# Designing a minibinder for a fungal cupin domain

The binder covers a mostly β-strand surface on a Cupin 2 conserved barrel domain-containing protein from leotiomyceta. Aromatic and charged side chains lie side by side there, and the 82-residue binder meets them mainly with its first helix and second strand.

Target sequence: MGQDPEREVRSWGFSRVFKWKDHAGAYYPPHHLTTHLILQGELTITYPDDPTPTKETFKTGSRLDVAANRRHEVWIGNEGCTYVIGE

Starting binder: GVTITVIRDPNNTLSPLDIARRVQDAIEELGFESESYSFVVHAAGRILTVELDDERAEALRDELRERILRKLRGVRVTVTPN

Here is the predicted structure of the unmutated complex.
């Protein structure tokens, strides 16, 4: 992961990027495809509409894409999570 | 620099990302670059703050607030030095 994570996410084809920090808790979803490049901390996600929902945890350096209009639940640990959002 | 604080009114249904898009548009219309600011979400998404680290920001506090309020309804906006 380079020194310029906003430029990295733009290089993946996303034209709007946000440097973003979440605190512990959950919030829900964009209407469009979004990508997330994890810079610090952890993010755990589940898709409750899946036939057998599982939780997946993403750590520093990981890329997480959430499909447009896909219902999901996200948990942020007590230390928070910093990431770049692309859309 | 400044901290921009956006608080949703109780019945506003905008997501934090919806709010962030409009705030970002306002910030970038005034010529600030994307690398000079970051978003922080608080209170389960009811409060969004932006840390804008640019020396011009304090002189433009009123203009930042005005532009954001022209793009957003049902919010309270403050812009404070940091």
């Amino acid at each position: 992961m380079g020194q310029d994570p906003e430029r990295e996410v733009r290089s993946w084809g996303f034209s709007r990027v946000f440097k973003w920090k979440d605190h512990a808790g959950a919030y829900y979803p964009p209407h469009h495809l979004t990508t997330h490049l994890i810079l610090q901390g952890e993010l755990t996600i589940t898709y409750p509409d899946d036939p057998t929902p599982t939780k997946e945890t993403f750590k520093t350096g990981s890329r997480l894409d959430v499909a447009a209009n896909r219902r999901h639940e996200v948990w942020i640990g007590n230390e928070g999570c910093t990431y770049v959002i692309g859309e | 620099g400044v901290t921009i604080t956006v608080i949703r009114d109780p019945n506003n249904t905008l997501s934090p990302l919806d709010i962030a898009r409009r705030v970002q548009d306002a910030i970038e219309e005034l010529g600030f670059e994307s690398e000079s600011y970051s978003f922080v979400v608080h209170a389960a998404g009811r409060i969004l703050t932006v840390e804008l680290d640019d020396e011009r920001a304090e002189a433009l506090r009123d203009e930042l607030r005005e532009r954001i309020l022209r793009k957003l309804r049902g919010v309270r906006v403050t812009v404070t030095p940091n």

Every structure and binding effect described here is computed, and none has been measured. Each design is made from, and compared with, the best one so far, called the reference. Target residues are labelled as such, and all others belong to the binder.

1. The first design is R21Q/F39T. R21, on the helix, packs against target R16 and F18 and forms a salt bridge with target E87. F39, on the second strand, packs against target F18 and W20 and pairs its backbone with target K19 and K21. R21Q/F39T is predicted to weaken binding greatly. No reliable bound arrangement emerges. Losing a charge and an aromatic ring together may be responsible, but their shares cannot be separated.

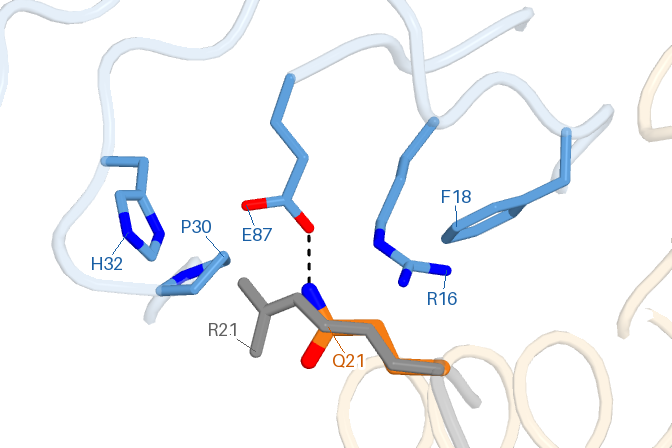
R21Q near target R16, F18, P30, H32 and E87, with the old side chain gray, the new one orange and target residues blue. Each close-up shows one of several predicted models, with close polar atoms joined by dashes; the text follows the consensus of the predictions, so the two can differ.

2. V41R changes a strand residue that rests on target W20 and hydrogen-bonds through its backbone to target K21. Due to V41R, the modelled interaction is strongly reinforced, and this design becomes the reference. Arginine keeps those contacts, packs on target Y27, forms a salt bridge with target D22 and hydrogen-bonds to target Y83. Its long stem probably suits the aromatic rings while delivering a positive charge to the acid, outweighing some packing lost by P16 and L17.

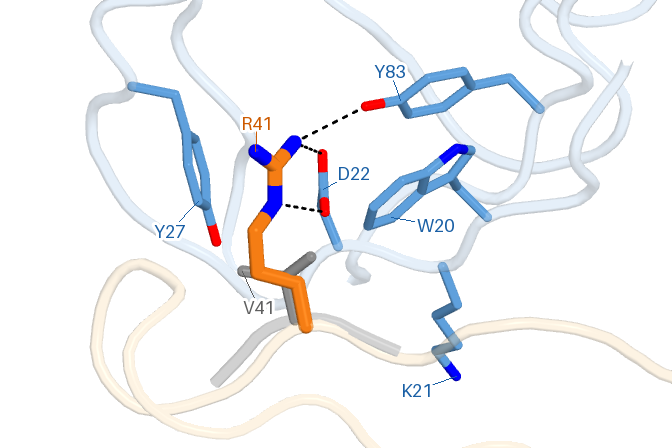
V41R beside target W20, K21, D22, Y27 and Y83.

3. E35R/F39L replaces F39, on target F18 and W20, and a loop glutamate that pairs with target R10 but lies near the acidic target D4 and E6. The variant's predicted binding is much weaker than that of the reference. R35 only grazes the target, L39 keeps the contacts of F39, and hydrogen bonds to target R10 and R16 disappear elsewhere. Either the lost salt bridge or the smaller side chain at 39 could be the cause.

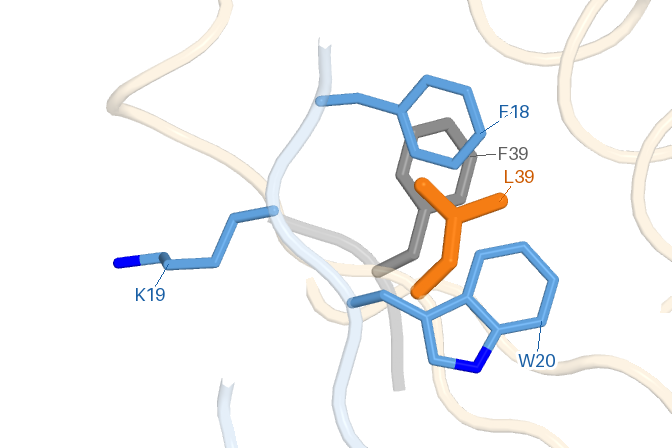
F39L beside target F18, K19 and W20.

4. L17V shortens a helix residue that packs on target F18 and W20. It seems that L17V, placed in the reference, is highly unfavorable to predicted binding. Valine reaches only target W20. Its shorter reach may loosen the packing, and its β-branched shape is generally a poor fit for helices.

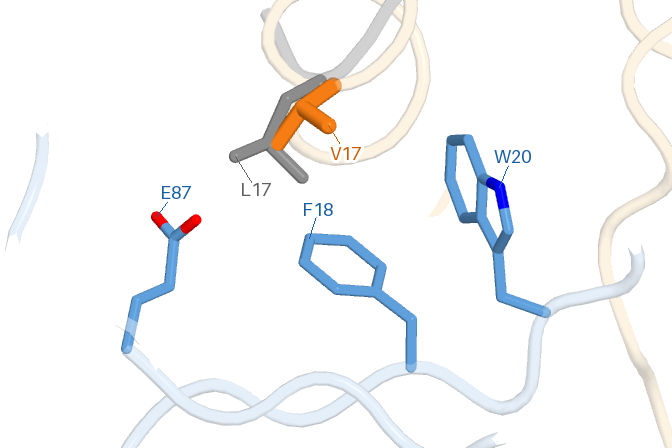
L17V with target F18, W20 and E87.

5. L17A cuts the same leucine, lying on target F18 and W20, back to a methyl group. This binder is expected to bind more weakly than the reference. Alanine makes no stable contact, and R41 loses its backbone bond to target K21. The position apparently needs bulk, although the contacts do not explain why alanine costs less than valine.

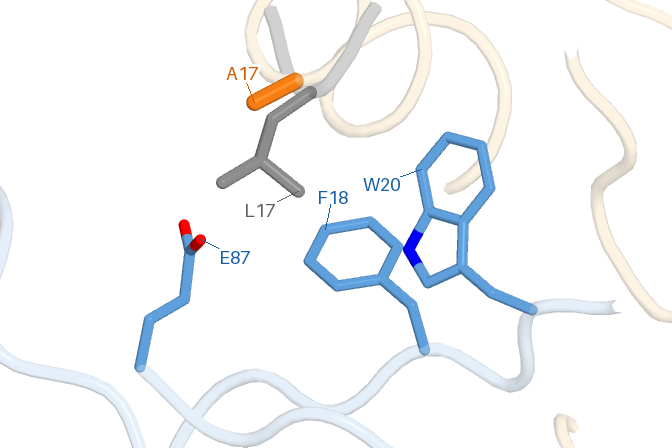
L17A with target F18, W20 and E87.

6. R21Q alone removes the arginine that spans target R16, F18 and E87. Should the binder carry R21Q, its predicted affinity will fall. Glutamine keeps a backbone hydrogen bond with target R16, but leaves target F18 and offers target E87 only a hydrogen bond. The salt bridge seems worth having even though arginine sits near the positive target R16.

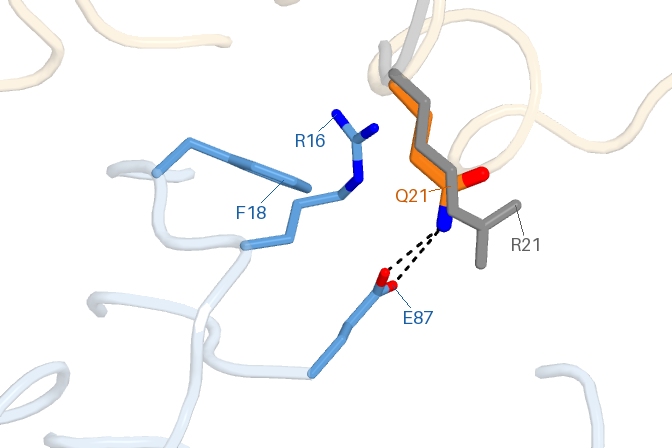
R21Q with target R16, F18 and E87.

7. S38L replaces a small polar strand residue that touches only target K19. S38L improves computed binding and joins V41R in the reference. Leucine packs on target K19, W20 and K21. Lysines have long hydrocarbon stems beneath their charges, and leucine probably covers these better than serine can.

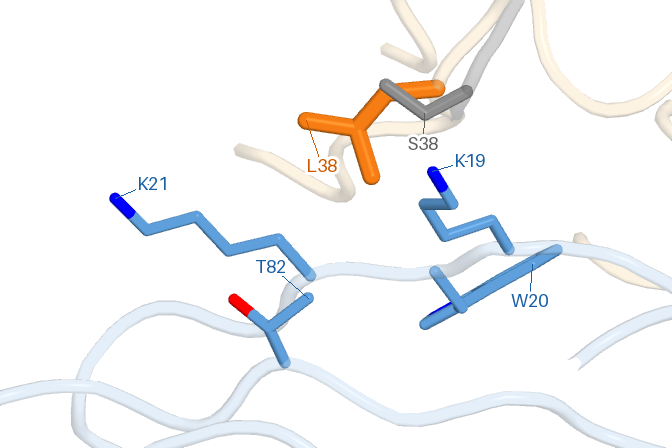
S38L with target K19, W20, K21 and T82.

8. Y37F removes the hydroxyl from a strand residue that only brushes target K19. Due to Y37F, the modelled interaction is undermined. Phenylalanine is just as peripheral, while target R10 trades a hydrogen bond with S34 for a salt bridge with E35. These contacts offer no clear explanation.

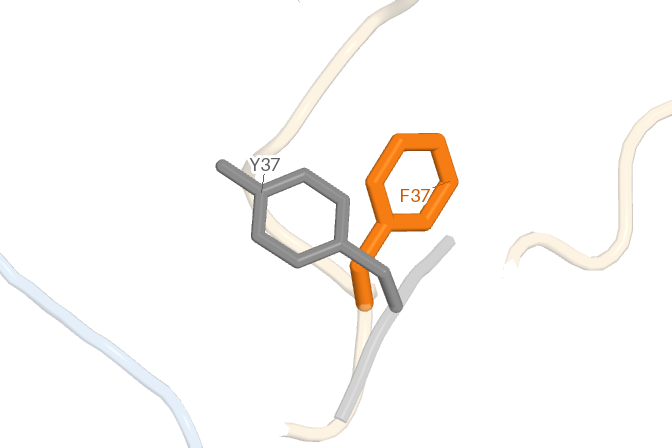
Y37F, with no target residue near enough to be drawn.

9. R41E reverses the charge of the residue that packs on target W20 and Y27 and pairs with target D22. The variant's computed binding is far weaker than that of the reference. Glutamate keeps target W20 and the backbone bond, but loses target Y27 and sets a negative charge beside target D22. Attraction has presumably become repulsion.

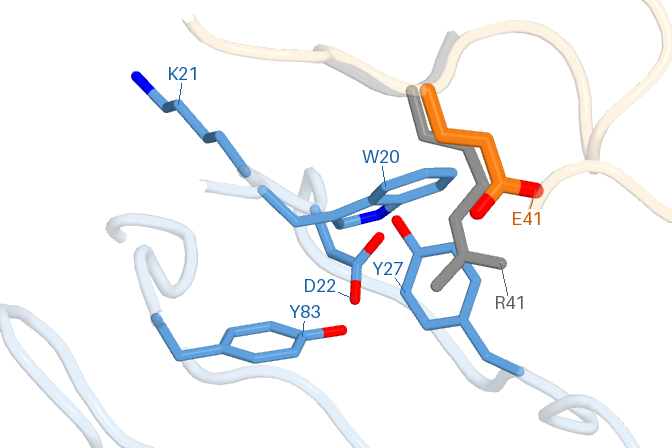
R41E with target W20, K21, D22, Y27 and Y83.

10. Q24L changes a helix residue that hydrogen-bonds to target R16 and the backbone of target V17 while packing on target F18. Q24L appears unfavorable to predicted binding. Leucine scarcely reaches target F18, and both R21 and D25 lose polar links to target R16. The glutamine amide probably supports a small polar network that a hydrocarbon cannot join.

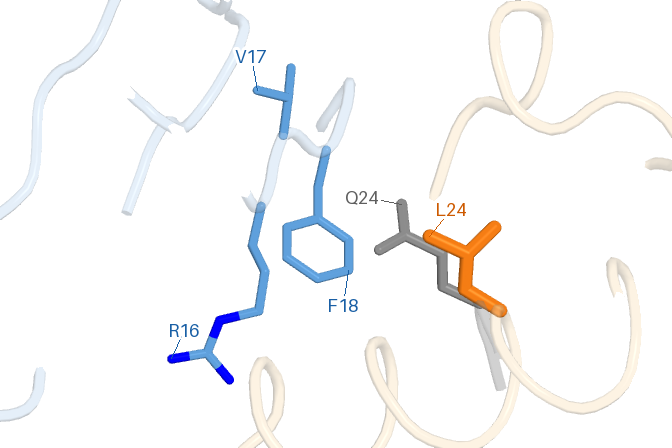
Q24L with target R16, V17 and F18.

11. L48Y enlarges a residue on the third strand that packs on target W20. This binder is predicted to bind more weakly than the reference. Tyrosine still touches target W20, but L17 loses that ring and R21 loses target F18. The larger side chain may crowd the helix out of position.

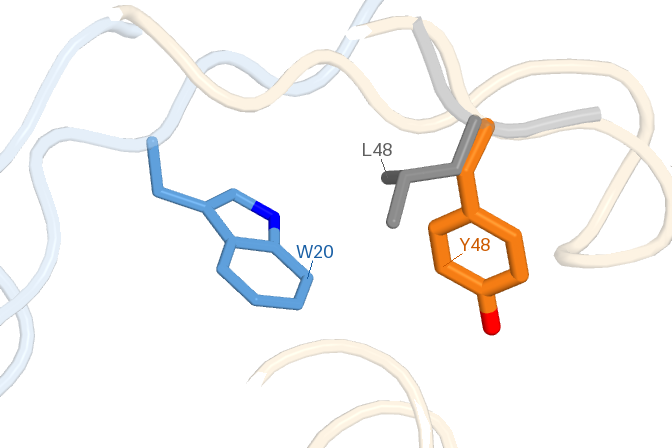
L48Y beside target W20.

12. D25W/R41I replaces the helix aspartate paired with target R16 and the arginine paired with target D22. Should the binder carry both replacements, its expected affinity will fall steeply. The prediction yields no trustworthy complex. Each replacement trades a salt bridge partner for a hydrophobic side chain, so either or both could account for the loss.

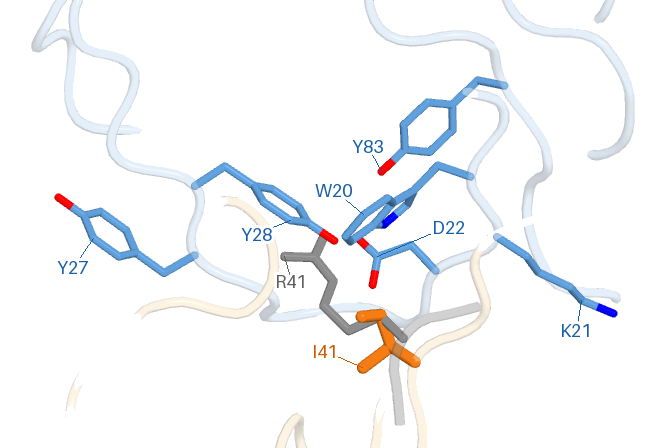
R41I with target W20, K21, D22, Y27, Y28 and Y83.

13. R41V restores the starting valine in place of the arginine on target W20, Y27 and D22. R41V greatly weakens modelled binding. Valine retains target W20 and the backbone bond but reaches neither target Y27 nor D22. This mirrors design 2 and suggests that arginine's length and charge still matter with L38 present.

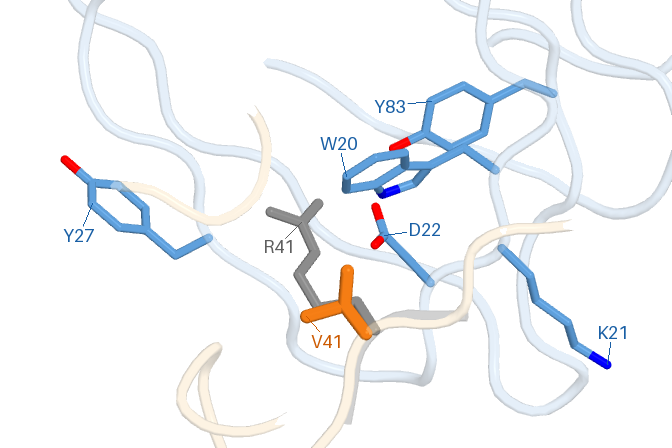
R41V with target W20, K21, D22, Y27 and Y83.

14. R41P alters both the side chain that meets target W20, Y27 and D22 and the backbone that bonds to target K21. Due to R41P, the predicted interaction is undermined. Proline keeps only target W20, having no charge and no backbone NH to donate. E35 gains packing on target D4 and E6, but it is unclear why proline costs less than valine.

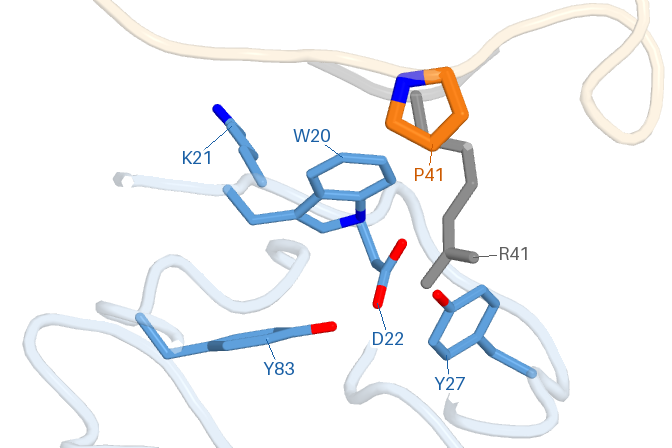
R41P with target W20, K21, D22, Y27 and Y83.

15. R21E reverses the charge of the arginine that packs on target R16 and F18, hydrogen-bonds to target H32 and pairs with target E87. The variant's modelled binding is weaker than that of the reference. Glutamate keeps the packing on target R16 and F18, but loses target H32 and faces target E87 with a like charge. As with glutamine, the missing salt bridge is the likely cost.

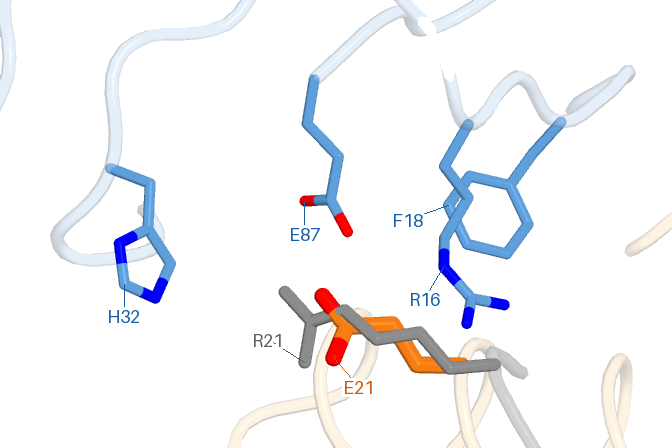
R21E with target R16, F18, H32 and E87.

16. P16V/L17F changes adjacent helix residues, both touching target W20, with L17 also on target F18. The pair appears favorable to computed binding and is carried into the reference. V16 stays on target W20, while F17 gives up target F18 and packs on target W20, P30 and I85. A larger ring filling this hydrophobic patch would fit the earlier losses with smaller residues, but neither replacement is tested alone.

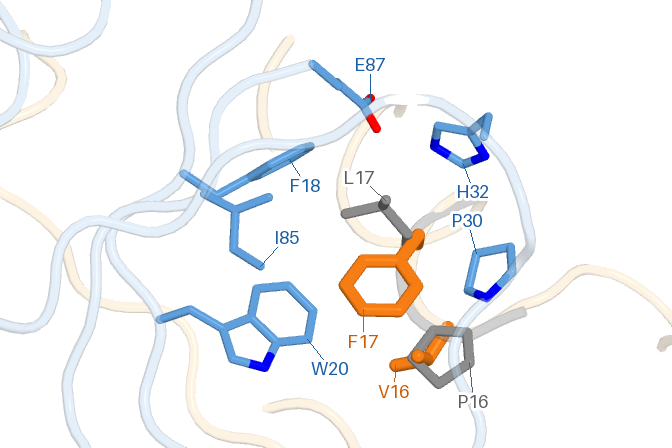
P16V/L17F with target F18, W20, P30, H32, I85 and E87.

17. Q24L/F39P replaces the glutamine bonded to target R16 and V17 and the phenylalanine whose backbone pairs with target K19 and K21. This binder is expected to bind far more weakly than the reference. L24 keeps only its packing on target F18. P39 still touches target F18 and W20 but loses the backbone bond to target K19. Disrupted strand pairing plausibly adds to the cost seen earlier for Q24L, despite new bonds from R41 to target H23 and Y83.

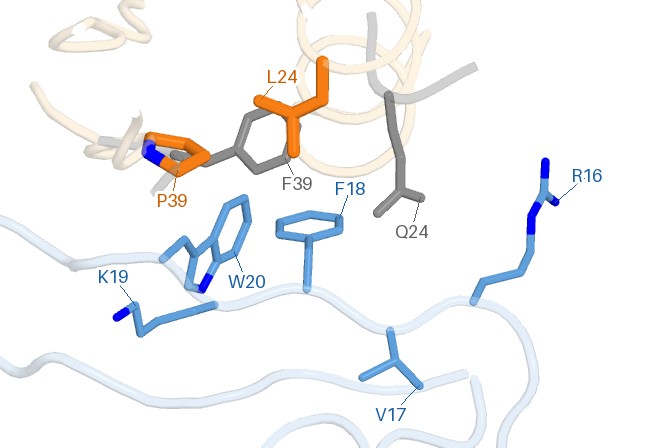
Q24L/F39P with target R16, V17, F18, K19 and W20.

18. V16L/L38A changes the valine on target W20 and the leucine on target K19, W20 and K21. Should the binder carry this pair, its predicted affinity will drop sharply. L16 finds no lasting contact, A38 touches only the lysines, and H42 loses target H23. Thinner coverage of target W20 is a plausible cause that a new salt bridge from E51 to target K21 does not offset, though neither replacement can be singled out.

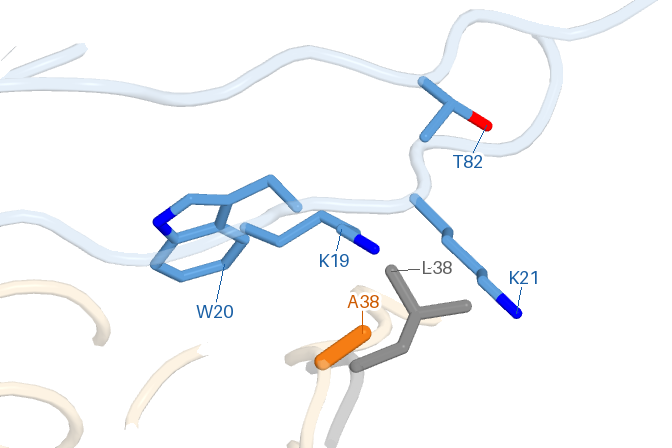
L38A with target K19, W20, K21 and T82.

19. R41P is now tested alongside V16 and F17, again replacing the arginine that engages target W20, K21, D22 and Y27. R41P weakens predicted binding. Proline touches only target W20, F17 shifts from target P30 toward target Y28 and L33, and A20 and R21 lose target F18. The altered helix apparently cannot make up for the lost salt bridge and backbone bond.

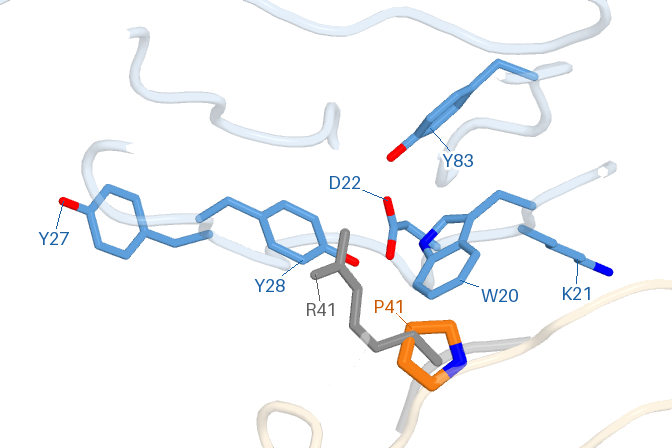
R41P with target W20, K21, D22, Y27, Y28 and Y83.

The best design overall is design 16, which carries P16V/L17F/S38L/V41R. It has a confidently modelled interface and is predicted to bind much more strongly than the starting binder.

Final binder: GVTITVIRDPNNTLSVFDIARRVQDAIEELGFESESYLFVRHAAGRILTVELDDERAEALRDELRERILRKLRGVRVTVTPN

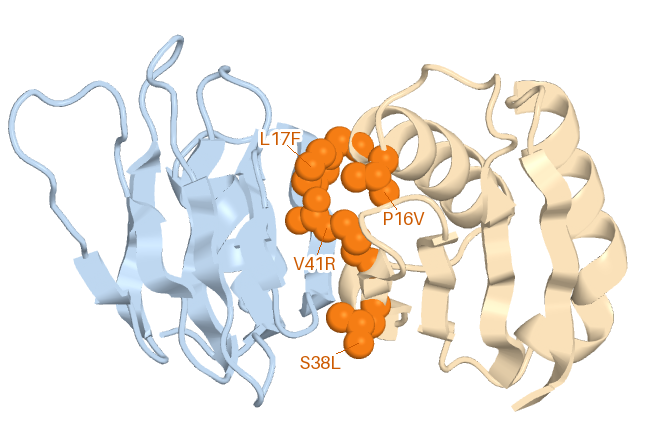
The whole final complex, with the target pale blue, the binder pale orange and side chains that differ from the start as orange spheres.

The predictions favor a binder that surrounds target F18 and W20 with fitted hydrophobic side chains: a large one at 17 (phenylalanine, alongside valine at 16) and leucine at 38 and 48. Phenylalanine at 39 belongs to this group, though it is only ever replaced in combination. Around this core they favor arginine at 41 for target D22 and Y27, arginine at 21 for target E87, and glutamine at 24 for target R16 and V17, with backbone pairing to target K19 and K21 left intact. They disfavor small residues at 17, acidic or neutral substitutes for either arginine, leucine at 24, tyrosine at 48, loss of the hydroxyl at 37, and proline in the pairing strand.